How does an antibody grip a small protein surface where hydrophobic side chains are mixed in with lysines and arginines? Burying the former is generally favorable, but stripping water from the latter is costly. That is the problem posed by this site on a DUF4102 domain-containing protein from Acinetobacter.

The target, possibly a single domain of that protein, is: MPKVIISLSDSKIKSVISTHKKSLDRNIKLSDGGSLYLLLDKKDGVYWRFDYVRPITKKRATIAIGVYPAYSLAKARSKRNEFREQLTQNLDPQF

The starting antibody Fv is: VH: EVQLVESGGGLVQPGGSLRLSCAASGFTISDYPIHWVRQAPGKGLEWVAEFGEKGEYTYYADSVKGRFTISADTSKNTAYLQMNSLRAEDTAVYYCAREQLLISRNGYVFLFYYWGQGTLVTVSS VL: DIQMTQSPSSLSASVGDRVTITCRASQSRHPNPAWYQQKPGKAPKLLIYSDPTRASGVPSRFSGSRSGTDFTLTISSLQPEDFATYYCQQYDVKSRTFGQGTKVEIK

The two are predicted to dock like this:
């Protein structure tokens, strides 16, 4: 089921990254809503991801968008909006 | 030490306006989301508004949209709640609260750890 | 918006009692809400959050649990300082929604 999630900010992202660096003991997802999230991995990587259900096969899939902060929050949100529009048209963003 | 002190409450007639202040110390106010939460006498807590970090976003409860405006002045380290077109049902103690990043086994969450002591707003003829 | 419904609205209990407070979400959006304690004339104090985790300085007699959309705060052995009103809160939506509160009174 879709969730309503409090939107991220660069300040929140930086705070979580700083805290995560202290342990790096697990992968963490930090959601921005609309299936867009940051993956903070155990190797100190910070990656934009988009999780969705493929229109035809109905299997879950993930799109790797880019690396934060070089790939900005604004750019990631733009990509999310593009993917969601494709999905409303029954198009698979990875096809 | 993180502290929040509300001020500006008082008695006001219906249709009037008030501005509440939330003075912060021990942190820079623009670095954290600031919230207003109110509590009518003898009633429960009602979330009112959120001012995001550096003003990147604001959110309002439906009960106050169009009448209340949340803002902040970083030079004074203070957040504000401008309340217009006040009604009797706006009578409450108004708290400001700061979000805190908290660590859990399953991730990171942002919750109201720091609260002020509240300021009373009474809307009465 | 998610509606949070607490039960009971109030209860009377004696020191040493096991007290259970339930918060039901209108939709399944988060595994565990936040719980706050509020004493008369005071601001709320964060008690339990997330999976569930006790906030700093909260005694071990406070615990949280979940069954579907029903979330439970339990006080295993009520102490005199625990007479207060307790609120649950959904915290992962744009409008932070509180339950209506449960007042725990001395019997």
């Amino acid at each position: 089921m879709p969730k309503v999630i409090i939107s991220l900010s660069d300040s929140k992202i930086k705070s979580v990254i700083s805290t995560h660096k202290k342990s790096l003991d697990r992968n963490i997802k930090l959601s921005d809503g609309g299936s867009l999230y940051l993956l903070l991995d155990k190797k100190d990587g910070v990656y934009w991801r988009f999780d969705y259900v493929r229109p035809i096969t109905k299997k879950r899939a993930t799109i790797a968008i880019g690396v934060y902060p070089a790939y900005s929050l604004a750019k990631a949100r733009s990509k999310r909006n593009e993917f969601r529009e494709q999905l409303t048209q029954n198009l698979d963003p990875q096809f | 030490e993180v502290q929040l002190v509300e001020s500006g409450g008082g008695l006001v007639q219906p249709g009037g306006s008030l501005r509440l202040s939330c003075a912060a110390s021990g942190f820079t106010i623009s670095d954290y989301p600031i919230h207003w939460v109110r509590q009518a006498p003898g009633k429960g807590l009602e979330w009112v508004a959120e001012f995001g970090e550096k003003g990147e976003y604001t959110y309002y409860a439906d009960s106050v949209k169009g009448r209340f405006t949340i803002s902040a002045d970083t030079s004074k380290n203070t957040a504000y709640l401008q309340m217009n077109s006040l009604r009797a049902e706006d009578t409450a103690v108004y708290y400001c609260a700061r979000e805190q990043l908290l660590i859990s086994r399953n991730g990171y969450v942002f919750l109201f750890y720091y609260w002020g002591q509240g300021t009373l707003v009474t809307v009465s003829s | 918006d998610i509606q949070m419904t607490q039960s009971p609205s109030s209860l009377s209990a004696s020191v040493g009692d096991r007290v259970t407070i339930t918060c039901r979400a209108s939709q399944s959006r988060h595994p565990n809400p936040a719980w706050y304690q509020q004493k008369p004339g005071k601001a709320p104090k964060l008690l339990i959050y997330s999976d569930p985790t006790r906030a700093s300085g909260v005694p071990s007699r406070f615990s949280g649990s979940r069954s579907g959309t029903d979330f439970t705060l339990t006080i295993s052995s009520l102490q005199p300082e625990d007479f207060a009103t307790y609120y649950c809160q959904q915290y992962d939506v744009k409008s932070r929604t509180f339950g209506q509160g449960t007042k725990v009174e001395i019997k």

Every structure and binding verdict here comes from computation, with no experiment behind it. Binder residues are marked heavy or light, and each chain is numbered sequentially rather than by an antibody scheme. Each round mutates the incumbent, the best design so far.

In round 1, when you put heavy E56H + light R29S into the binder, predicted affinity falls. The mutations remove a negative charge from CDR-H2 and a positive one from CDR-L1. Neither the start nor the variant has a reliable pose, so contacts cannot explain the loss.

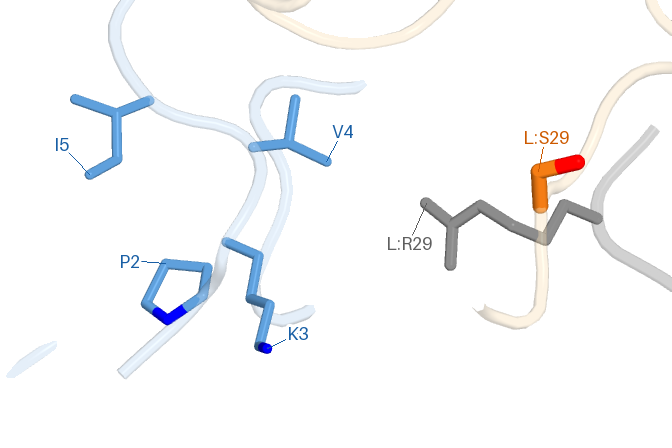
Light R29S is shown with the old side chain in gray, the new one in orange, and target P2, K3, V4 and I5 in blue. Here and below, any dashes link polar atoms that lie close in one sampled model; the description keeps to bonds found in a majority of the models.

For round 2, the mutations are heavy E53Y + light V93M, and the computed call is weaker binding than the incumbent's. An acid in CDR-H2 becomes aromatic, and a valine in CDR-L3 becomes longer and more flexible. The binder's placement remains uncertain.

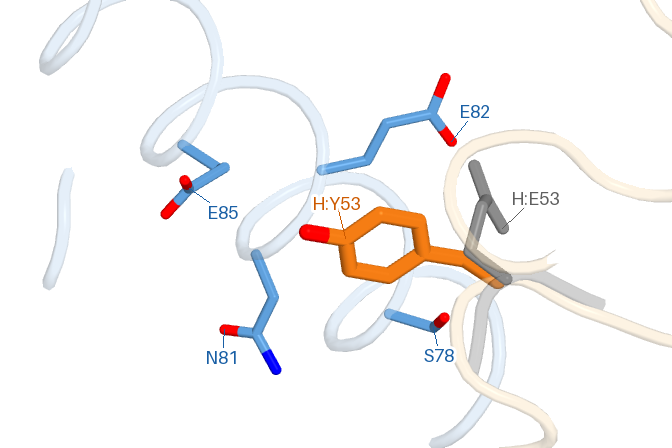
Heavy E53Y appears with target S78, N81, E82 and E85, the old binder laid onto the new pose.

Round 3 tries heavy E99L, and modelled binding drops. A CDR-H3 carboxylate gives way to a hydrocarbon. The charge may be useful, though no dependable structure identifies a partner for it.

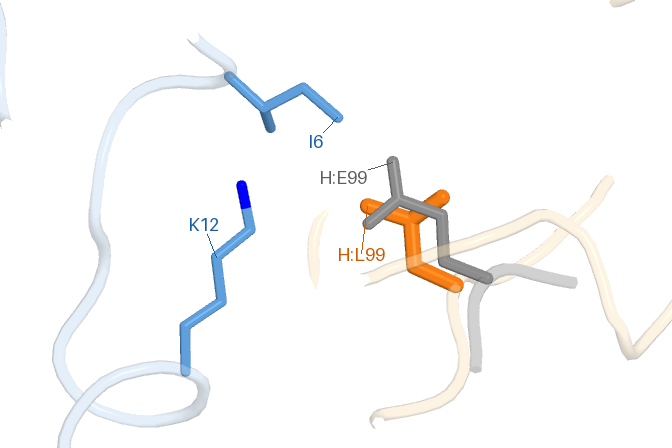
Heavy E99L is drawn with target I6 and K12.

If round 4's heavy E56N + light Y91F is tested, it is expected to come out behind the incumbent. Both changes are modest, removing a charge in CDR-H2 and a hydroxyl in CDR-L3. With the mutations paired and the pose unresolved, neither can be blamed.

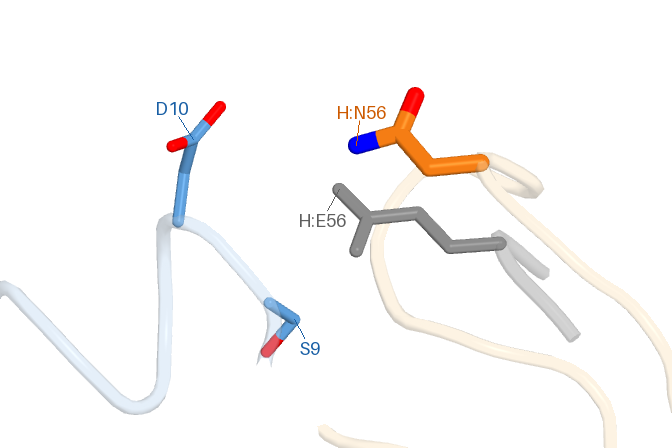
Heavy E56N is shown with target S9 and D10.

In round 5, predicted binding by the heavy E53D variant trails the incumbent's. Aspartate keeps the charge but is one methylene shorter. Reach may therefore matter here, although there is no trustworthy pose to check this against.

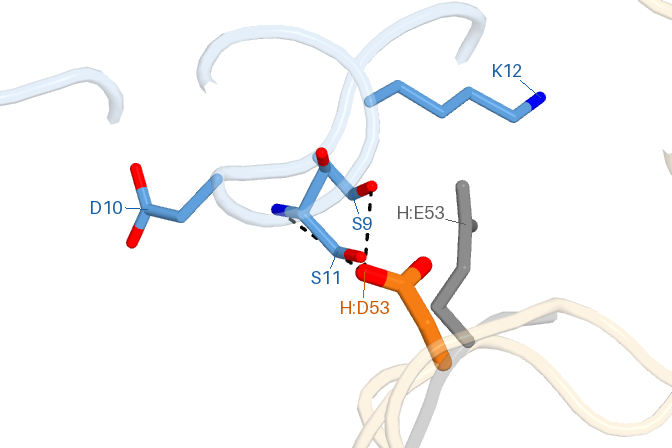
Heavy E53D appears with target S9, D10, S11 and K12.

When you introduce heavy Y108W + heavy F110Y in round 6, computed affinity falls. Both CDR-H3 positions stay aromatic, one growing larger and the other gaining a hydroxyl. The complex is again too uncertain to interpret, and the starting design remains the incumbent.

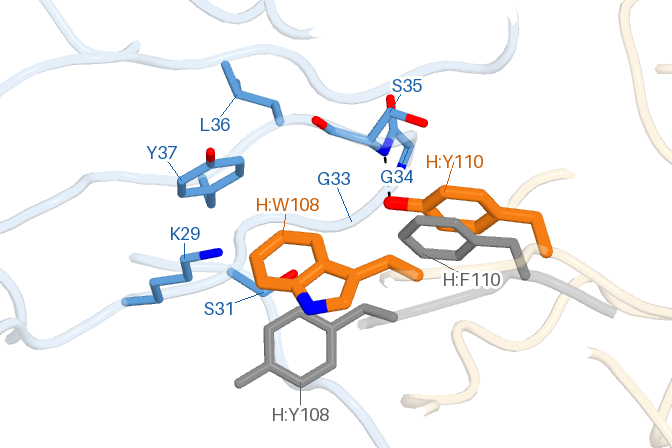
Heavy Y108W + heavy F110Y is shown with target K29, S31 and G33 through Y37, the old binder laid onto the new pose.

Round 7's mutation is heavy G107H, and the computed call is greatly improved binding. The binder now has a well-defined pose, with the new CDR-H3 histidine resting against target K29, a strand residue. Its ring offers a surface for the lysine's long side chain, which glycine cannot do. Replacing glycine also restricts the backbone, so some of the gain may come from a better-ordered loop. This variant becomes the incumbent.

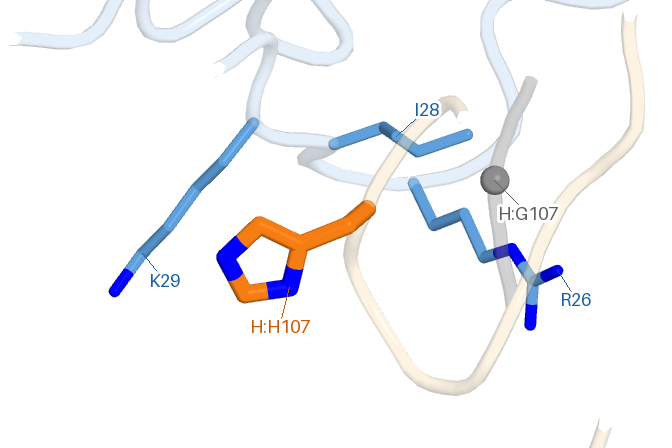
Heavy G107H is drawn with target R26, I28 and K29.

Round 8 tries heavy F110D + light K94R, and modelled binding drops sharply. In the incumbent, heavy F110 nestles against target K12, V16 and L30, while light K94 touches target G33 and lies near the like-charged target R80. The variant has no credible pose. Placing a carboxylate against a largely hydrophobic patch is a plausible cause, and arginine would do nothing to relieve the repulsion, but the two effects cannot be separated.

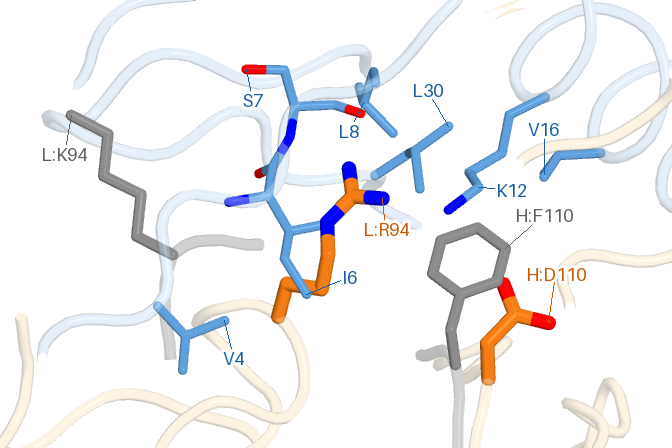
Light K94R + heavy F110D appears with target V4, I6, L8, K12, V16 and L30, the variant laid onto the earlier design's pose.

If round 9's heavy Y57Q + heavy L101D is tested, it is predicted to land far behind the incumbent. Heavy Y57 in CDR-H2 lies against target S9, whereas glutamine only grazes target I6, L8 and R77. Heavy L101 in CDR-H3 covers V16 and T19 on a target helix, whereas aspartate merely brushes T19.

The pose also moves: heavy W47 leaves target V4, and heavy Y108 loses its packing and hydrogen bond with target H20. Aspartate is probably a poor match for the methyl groups of that helical face, though the lost tyrosine may contribute.

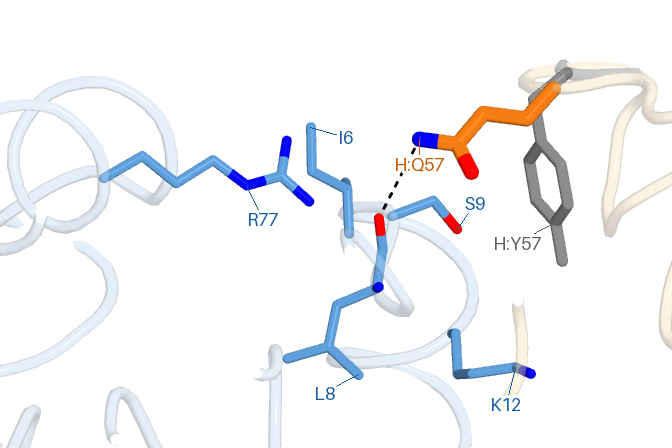
Heavy Y57Q is shown with target I6, L8, S9, K12 and R77.

In round 10, predicted binding by heavy P33D + heavy I103L surpasses the incumbent's. The CDR-H1 proline scarcely reaches target K12, but aspartate both packs against it and forms a salt bridge. At heavy 103 in CDR-H3, leucine keeps isoleucine's contact with target I28.

As the binder repositions, heavy R105 gains a backbone hydrogen bond to target R26. Meanwhile, heavy W47 and light R96 release target V4, and heavy F110 releases target L30. The salt bridge is an appealing explanation for the net gain, but neither mutation is tested alone. Both are carried forward alongside heavy G107H.

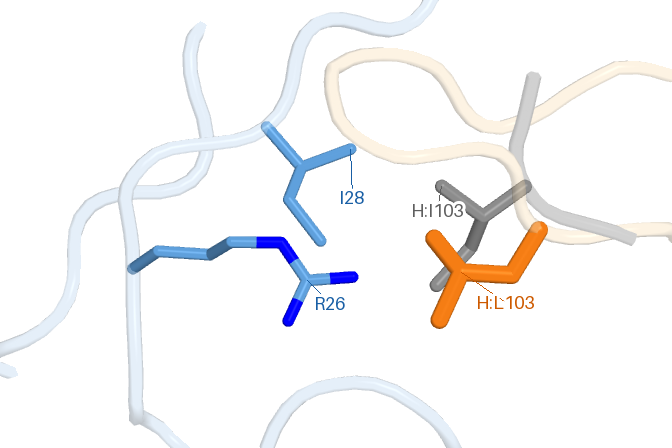
Heavy I103L is drawn with target R26 and I28.

When you put heavy D33N into this new incumbent in round 11, predicted affinity falls. Asparagine is nearly the same size and still sits against target K12, but the salt bridge disappears. This clean comparison suggests that the negative charge itself is valuable at heavy 33, and the aspartate stays.

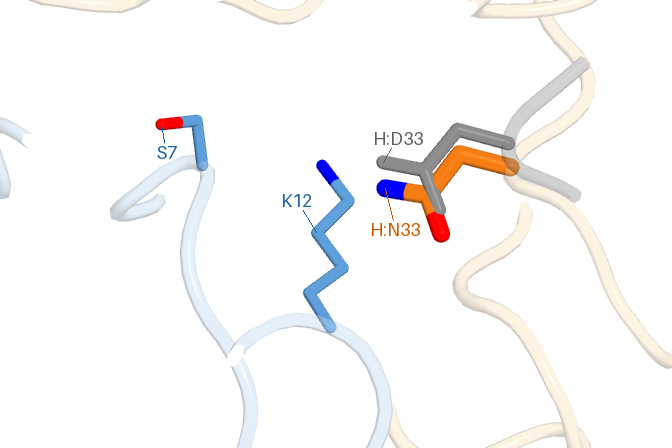
Heavy D33N appears with target S7 and K12.

For round 12, the mutations are heavy D31I + heavy L101V, and the computed call is much weaker binding. Heavy D31 in CDR-H1 has no consistent target contact in the incumbent, while heavy L101 spans target V16 and T19. The variant cannot be placed with confidence. Shortening a contact residue is the more obvious suspect, but this pair alone cannot establish that.

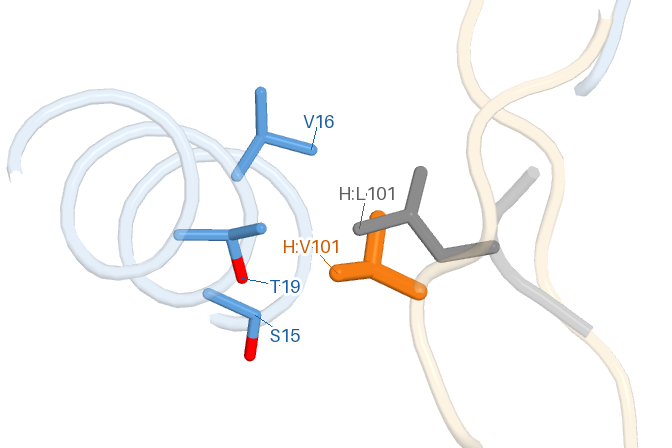
Heavy L101V is shown with target S15, V16 and T19.

Round 13 tries light V93S, and modelled binding holds about steady. Valine only skims target I6, while serine settles against neighboring I5 in the same loop. Trading a hydrophobic side chain for a small polar one to so little effect suggests that this contact carries little weight. The incumbent keeps its valine.

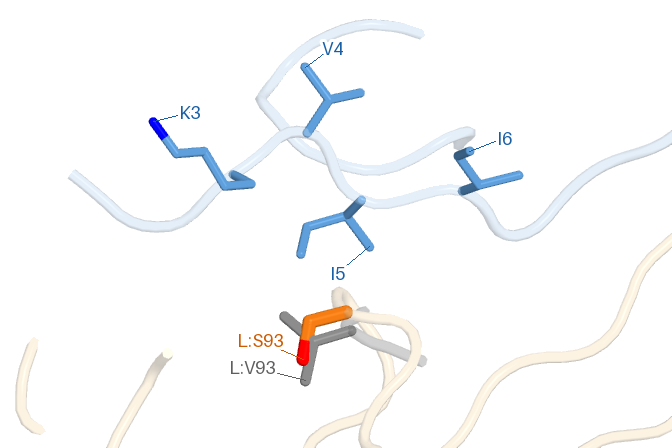
Light V93S is drawn with target K3, V4, I5 and I6.

If heavy L101V is tested alone, as in round 14, it is expected to fall far behind the incumbent. Valine keeps the contact with target V16 but loses T19, and heavy F110 regaining target L30 does not compensate. Hydrophobic character alone seems insufficient, with leucine's extra length probably needed to bridge two residues about a helical turn apart. This mutation could account for the loss in round 12, leaving the effect of heavy D31I unknown.

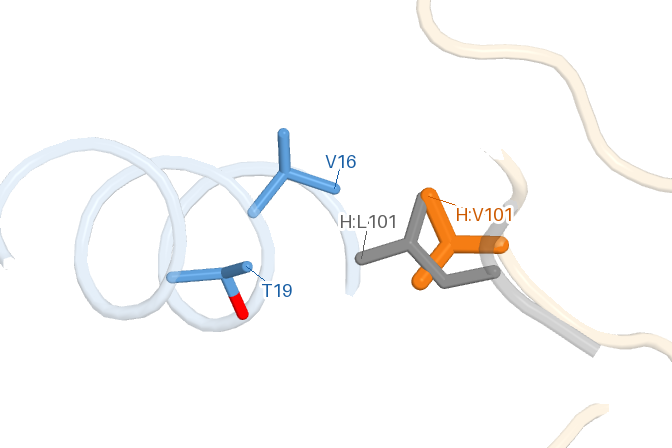
Heavy L101V appears with target V16 and T19.

In round 15, predicted binding by heavy L101P + light V93T trails the incumbent's by a wide margin. Proline meets target S15 and V16 instead of V16 and T19, and threonine loses valine's faint contact with target I6.

In the altered pose, heavy Y32 meets target S15 and heavy E50 forms a salt bridge with target K12, but heavy E53 approaches the like-charged target D10. CDR-H3 loses the backbone hydrogen bond from heavy N106 to target K29, the packing of heavy H107 on that lysine, and the hydrogen bond from heavy Y108 to target H20. Proline's short, constrained ring may both miss T19 and distort the loop, although the light mutation could share responsibility.

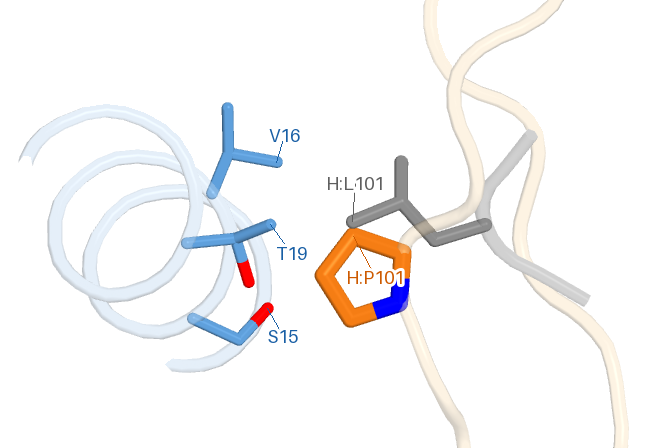
Heavy L101P is shown with target S15, V16 and T19.

The best design overall is the incumbent from round 10, carrying heavy P33D + heavy I103L + heavy G107H. It has a confidently modelled interface and is predicted to bind far better than the start.

Its sequence is: VH: EVQLVESGGGLVQPGGSLRLSCAASGFTISDYDIHWVRQAPGKGLEWVAEFGEKGEYTYYADSVKGRFTISADTSKNTAYLQMNSLRAEDTAVYYCAREQLLLSRNHYVFLFYYWGQGTLVTVSS VL: DIQMTQSPSSLSASVGDRVTITCRASQSRHPNPAWYQQKPGKAPKLLIYSDPTRASGVPSRFSGSRSGTDFTLTISSLQPEDFATYYCQQYDVKSRTFGQGTKVEIK

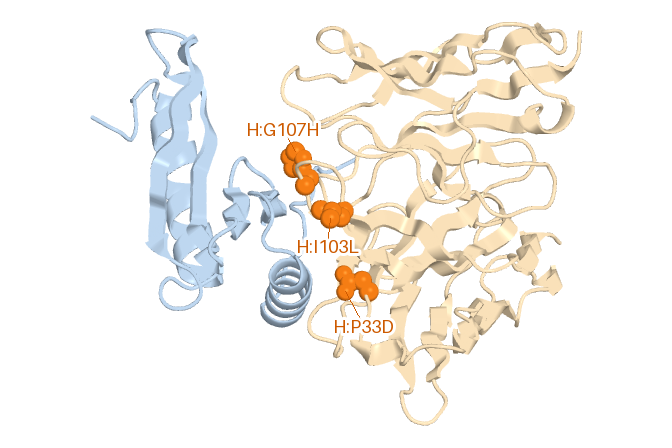
The whole final complex shows the target in pale blue, the binder in pale orange, and the side chains that differ from the start as orange spheres.

The predictions favor an interface carried by the heavy chain, with acids gathered around target K12. Heavy D33 and E99 form salt bridges to it, while heavy E53 hydrogen-bonds to its backbone and to target S9. Along the same helix, they favor hydrophobic side chains with enough reach: heavy L101 across target V16 and T19, heavy F110 against target L8, K12 and V16, and heavy Y108 against target V16, H20 and the nearby strand's I28, with a hydrogen bond to H20.

At that strand, the favored design places heavy L103 on target I28 and a histidine rather than glycine at heavy 107 on target K29. Heavy N106 and Y108 pair with the K29 backbone, and heavy S104 and R105 make backbone hydrogen bonds to target R26. The light chain seems secondary, with light K94 on target I5, light 93 tolerating serine, and light R29 still near the like-charged target R60.

The predictions argue against neutralizing heavy D33 or E99 and against shortening heavy E53 or L101. More tentatively, since those mutations come in pairs, they also argue against aspartate at heavy 101 or 110 and proline at heavy 101.